# Mutating a minibinder against an allene oxide cyclase barrel-like protein

The target is an allene oxide cyclase barrel-like domain-containing protein from Actinomycetes.

Target sequence: MTDVLSTDLTTLAEALKSALGHGSTPTPDAPAVDVDPATGWLTLPELTERVLGGEGEITPVPRVGQVRRYHDEIHTVDGALVGRTEGRLEIVAERAADGHAFAVRTEHVRLYGELFVFSGVNDITAEFAGGWVSTPGVGVTGRYLGVSAVRRILMTPTPMVSRVVLSLCP

Starting binder: MEDFDEMSEELYEDFDEGIDEAVDIASDTLNDIQDDDDKFDDAVDRFNRIFQFIKLYIVYLYKLQ

However plausible they seem, the structures and binding effects described here are computed predictions, not measurements.

## Step 1: D37H

D37, in the binder's second helix, rests against target A97. Would the binder bind better or worse after D37H?

Neither: predicted binding is similar, and the starting design remains the running best. Histidine keeps the A97 contact and adds target R95, while binder Q34 loses its hydrogen bond to the backbone of target E94. The gain and loss may offset each other.

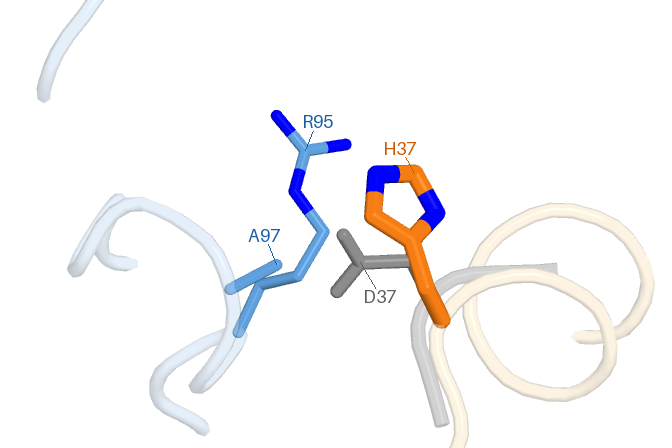
D37H beside target R95 and A97, with the old side chain gray, the new one orange and target residues blue. In every panel, a dashed line is a polar contact in that particular model; only those that persist from model to model count as bonds in the text.

## Step 2: Q52G

Binder Q52, in the second helix, lies against target strand residues P136 and G137 and hydrogen-bonds to the G137 backbone. Can you tell me whether Q52G improves affinity?

No, predicted affinity drops, so the mutation is discarded. Glycine only grazes P136, the hydrogen bond disappears and the binder shifts. Removing the side chain probably removes an anchor, and glycine also tends to destabilize helices.

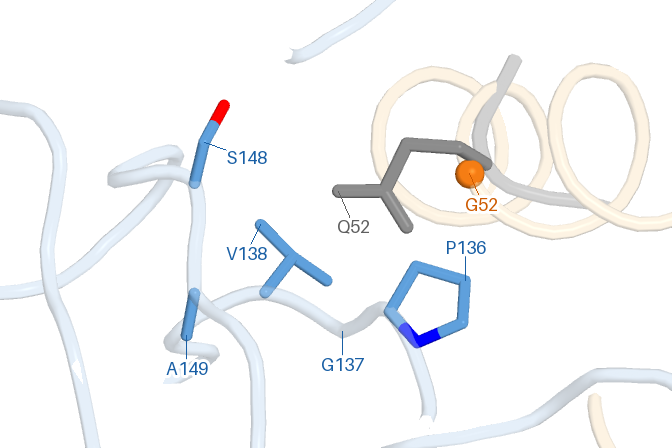
Q52G with target P136, G137, V138, S148 and A149.

## Step 3: N48S and Q52V

One turn from Q52 and its bond to target G137, binder N48 contacts target G120 and hydrogen-bonds to the V121 backbone. Does the N48S/Q52V variant gain or lose affinity?

It is predicted to lose affinity and is set aside. Serine preserves the V121 bond and touches P136. Valine still sits against P136 and G137, but its side chain cannot hydrogen-bond. That is a plausible cause, although the two mutations are not tested separately.

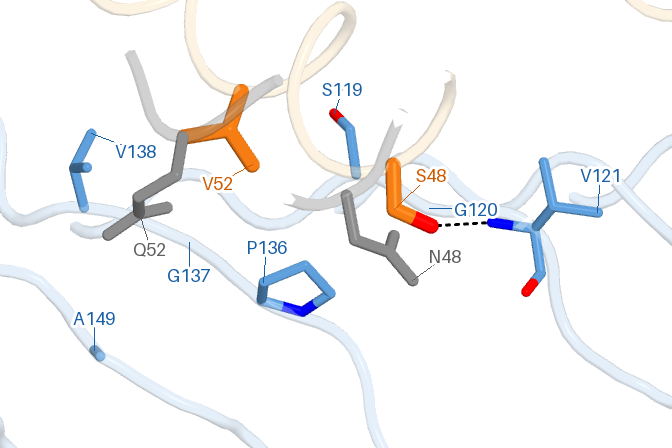
N48S and Q52V near target S119 to V121 and P136 to V138.

## Step 4: D32E and D41E

Binder D32, in the first helix, has no lasting target contact, while D41, in the second, forms a salt bridge with target R95. Should D32E with D41E be avoided?

Not necessarily; the pair is predicted to be neutral, and the running best stands. E32 stays out of the interface and E41 keeps the salt bridge. The flexible arginine can apparently meet an acid of either length.

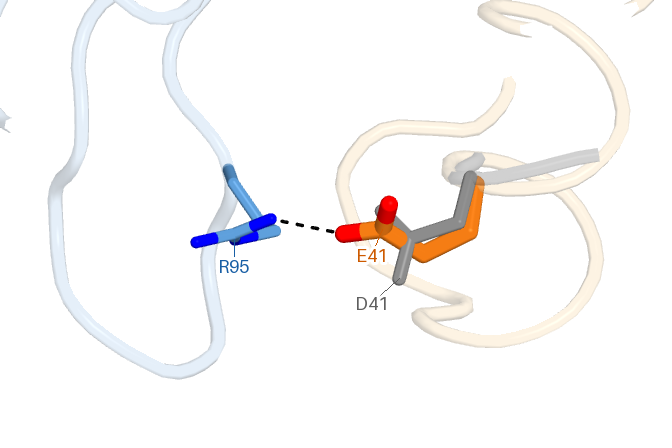
D41E beside target R95.

## Step 5: L30K and F53L

Binder L30, in the first helix, brushes target V92, A93 and V121. Binder F53, in the second, leans on A13 and L16 in a target helix. Would binding be better or worse after L30K and F53L?

Far worse, the prediction suggests, and the pair is dropped. The binder has no reliable placement, so its new contacts are unknown. A charge beside nonpolar residues or the loss of the aromatic ring could each be responsible.

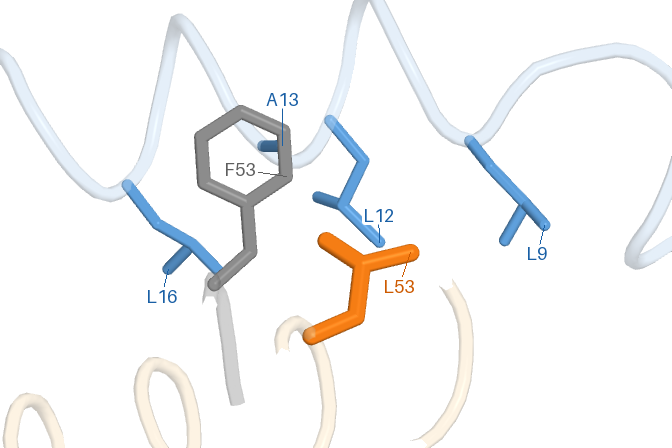
F53L with target L9, L12, A13 and L16.

## Step 6: Q52D

The running best still has Q52, hydrogen-bonded to the backbone of target G137. Could you say whether Q52D improves affinity?

No, computed affinity falls, and glutamine stays. Aspartate makes only glancing contact with P136 and G137 and forms no bond to that backbone. It is shorter than glutamine and cannot donate a hydrogen bond in its charged form, and either difference could matter.

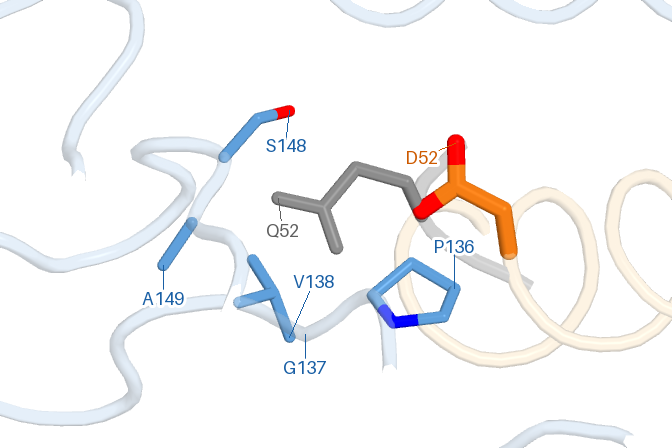
Q52D with target P136, G137, V138, S148 and A149.

## Step 7: Q52N

Q52N keeps the amide with which the binder bonds to target G137, on a side chain one carbon shorter. Does this variant gain or lose affinity?

It loses affinity in the model and is not kept. Asparagine scarcely reaches P136 and G137, and the hydrogen bond is absent. The right chemical group seems insufficient without the length to deliver it.

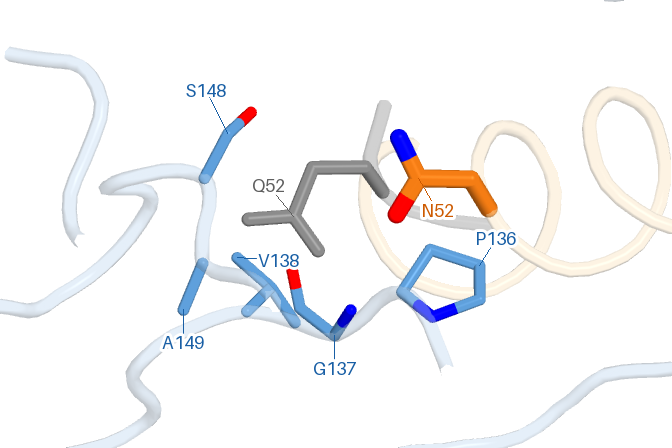
Q52N with target P136, G137, V138, S148 and A149.

## Step 8: I19Y and D20E

In the binder's first helix, I19 only skims target T106 and S119, and D20 has no steady partner. Should I19Y with D20E be avoided?

No, the pair boosts predicted binding, and this variant becomes the running best. The binder shifts, and tyrosine spreads across target strand residues R88, V104, R105 and T106, hydrogen-bonding to the V104 backbone. E20 remains unengaged. Tyrosine's broad ring and hydroxyl offer the likelier explanation, though its effect is not isolated.

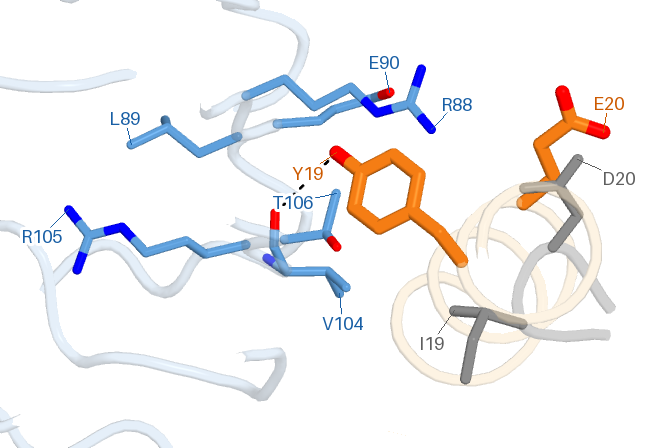
I19Y and D20E near target R88 to E90 and V104 to T106, with the old binder laid onto the new pose.

## Step 9: D37E and F51I

In the running best, binder D37 touches target R95 and A97, and F51, also in the second helix, covers target S119 and G120. Would the binder bind better or worse after D37E and F51I?

Better, by prediction, and both mutations carry forward. E37 touches only A97, and I51 keeps phenylalanine's partners, so local contacts explain little. The binder shifts, however: its E6 gains a salt bridge with target R110, and its M7 and V23 meet target V140 and E90, although Y19 loses its hydrogen bond. The benefit may come from this reseating.

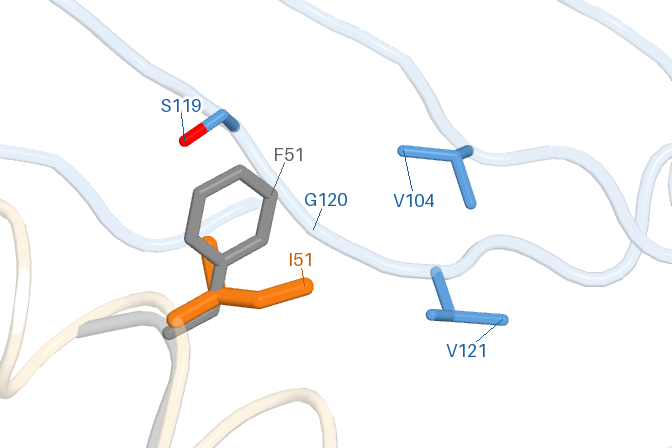
F51I with target V104, S119, G120 and V121.

## Step 10: D3I and K55M

Binder D3, in the opening loop, forms a salt bridge with target R84 and a backbone hydrogen bond to R110. Binder K55, in the second helix, touches target G137 and hydrogen-bonds to S119 and the P136 backbone. Can you tell me whether D3I with K55M improves affinity?

No, expected affinity drops, and neither is kept. I3 loses steady contact. Methionine nestles among target V117, S119, G137 and V138 but makes none of lysine's hydrogen bonds. The added packing apparently cannot repay the polar interactions lost across both positions.

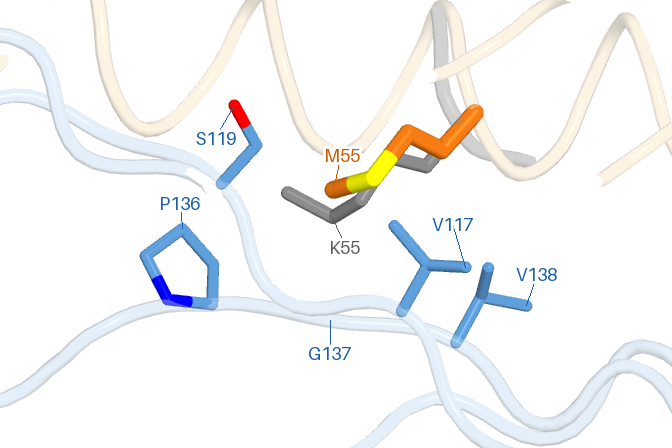
K55M with target V117, S119 and P136 to V138, the old binder laid onto the new pose.

## Step 11: E37W

Binder E37 rests against A97 in a target loop. Does the E37W variant gain or lose affinity?

It is predicted to lose affinity, so glutamate stays. Tryptophan reaches target R95, A97 and D98, but the binder moves, and its distant E6 and M7 lose their holds on target R110 and V140. Histidine was tolerated here in the starting design; the larger ring may buy local contact at the expense of the overall fit.

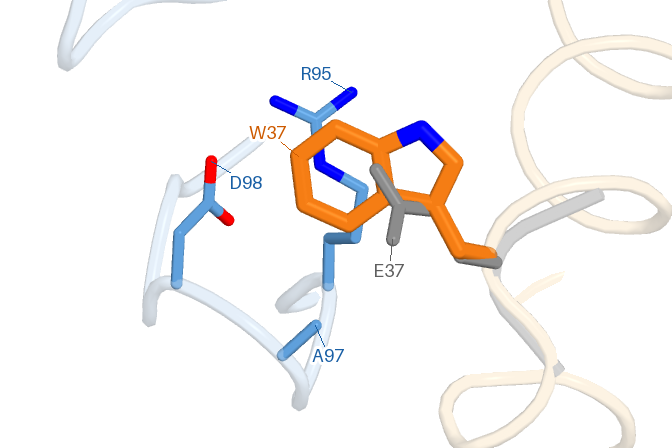
E37W with target R95, A97 and D98, the old binder laid onto the new pose.

## Step 12: Q52A

Binder Q52 still lies along target P136 and G137, bonded to the G137 backbone. Should Q52A be avoided?

Yes, predicted binding drops sharply, and the mutation is rejected. Alanine retains only the P136 contact. Since alanine suits helices well, the loss points to glutamine's reach and hydrogen bond, which none of the replacements so far reproduces.

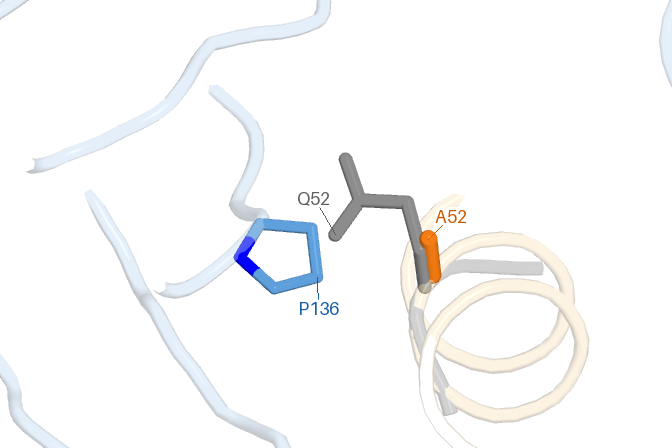
Q52A beside target P136, with the old binder laid onto the new pose.

## Step 13: F47L

F47, in the binder's second helix, makes only faint contact with target V121. Would binding be better or worse after F47L?

Better, according to the model, and this variant becomes the running best. Leucine settles against V121. Binder Y19 regains its bond to the target V104 backbone, while binder K55 loses its bond to P136. A smaller, branched side chain probably fits against the valine more easily than a rigid ring does.

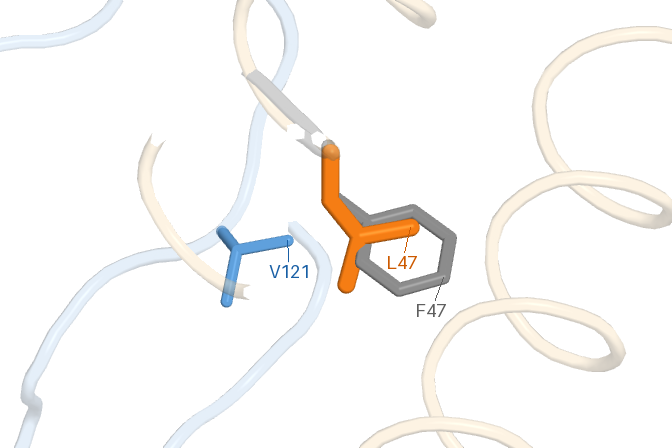
F47L beside target V121, with the old binder laid onto the new pose.

## Step 14: Q34L and F40A

Binder Q34, in the loop between the helices, hydrogen-bonds to the backbones of target E94 and A96. Binder F40, in the second helix, sits against target A93, E94, R95 and F102. Could you say whether Q34L with F40A improves affinity?

No, predicted affinity falls steeply, and the pair is discarded. A40 has no lasting target contact. L34 touches A93, R95 and F102 but lacks glutamine's bonds. Leucine seems a poor stand-in for the missing ring, though either mutation may contribute to the loss.

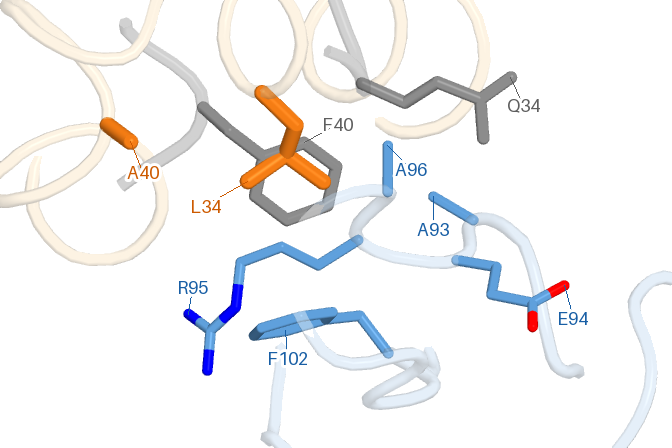
Q34L and F40A with target A93 to A96 and F102.

## Step 15: A22F and L56K

Binder A22, in the first helix, just grazes target V104. Binder L56, in the second, contacts target A13, L16, K17 and V138. Does the A22F/L56K variant gain or lose affinity?

Neither; computed affinity is about unchanged, and the running best stands. F22 presses on target V104 and V121. K56 keeps V138 but leaves the target helix, hydrogen-bonding instead to S148 and the G146 backbone. The new interactions may roughly balance the lost nonpolar packing.

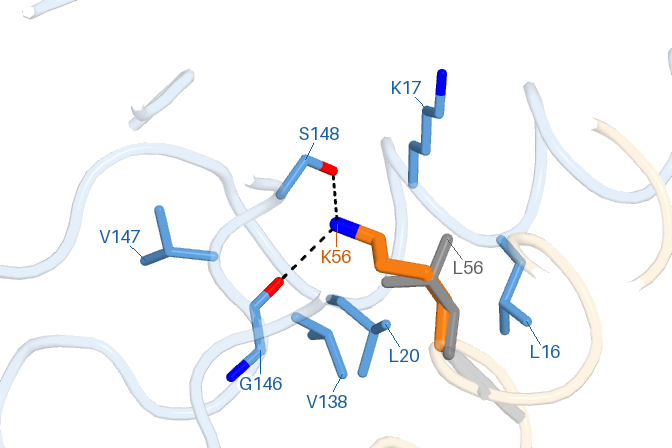
L56K with target L16, K17, L20, V138 and G146 to S148.

## Step 16: Y12R and D42K

Binder Y12, in the first helix, leans on target H108, while D42, in the second, has no steady target contact. Should Y12R with D42K be avoided?

Not necessarily; the predicted effect is neutral, though the pair is not adopted. Arginine hydrogen-bonds to H108, and K42 remains free of the target. The histidine seems to accept either an aromatic or a polar neighbor.

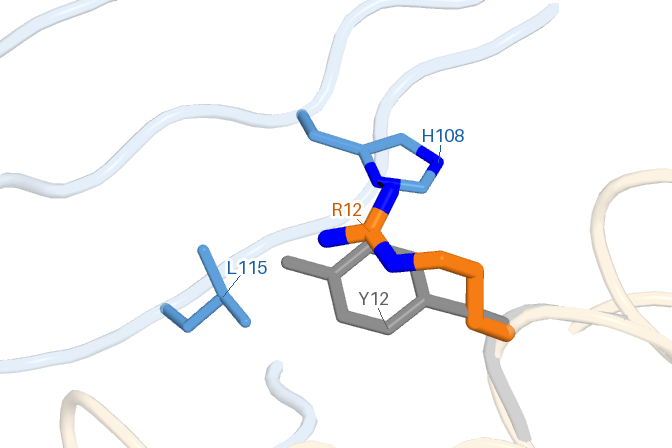
Y12R with target H108 and L115.

## Step 17: F40L and K55R

Binder F40 contacts target A93 to R95 and F102. Binder K55 lies against target V117 and G137 and hydrogen-bonds to both the side chain and backbone of S119. Would the binder bind better or worse after F40L and K55R?

Much worse, it is predicted, and the pair is dropped. No trustworthy bound arrangement emerges. Leucine may cover too little of the ring's site, or arginine's broad tip may not fit where lysine's does; their effects cannot be separated.

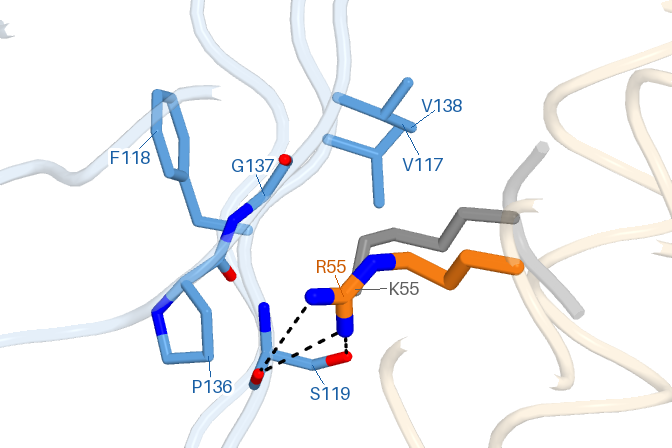
K55R with target V117 to S119 and P136 to V138.

## What the predictions favor

The best design overall comes from step 13 and carries I19Y, D20E, D37E, F47L and F51I. It is predicted to bind far better than the starting design, with a confidently modelled interface.

Final binder: MEDFDEMSEELYEDFDEGYEEAVDIASDTLNDIQDDEDKFDDAVDRLNRIIQFIKLYIVYLYKLQ

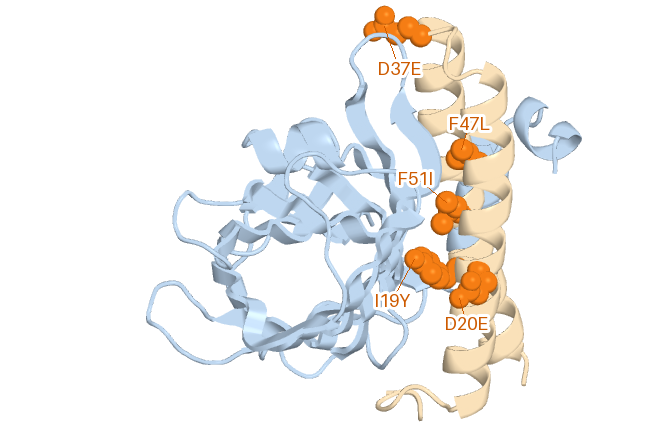
The final complex, with the target pale blue, the binder pale orange and the side chains that differ from the start as orange spheres.

The predictions favor polar side chains that reach the backbone of the target's strands. The clearest case is binder Q52, bonded to target G137. Binder N48 and K55 similarly engage target V121 and S119, though their substitutions appear only in pairs.

Nonpolar packing is favored where the shape suits the site: leucine at binder 47 against target V121 and, on evidence from paired mutations, tyrosine at 19 over target V104 to T106, isoleucine at 51 over S119 and G120, and phenylalanine at 40 beside F102. Binder F53 and L56 cover the target helix around L16. Binder 41 can hold either acid opposite target R95, and 12 tolerates tyrosine or arginine beside target H108.

The predictions argue against shortening Q52 or placing tryptophan at binder 37. They also counsel caution in shrinking F40 or F53, putting a charge at 30, or replacing K55, since each accompanies a predicted loss.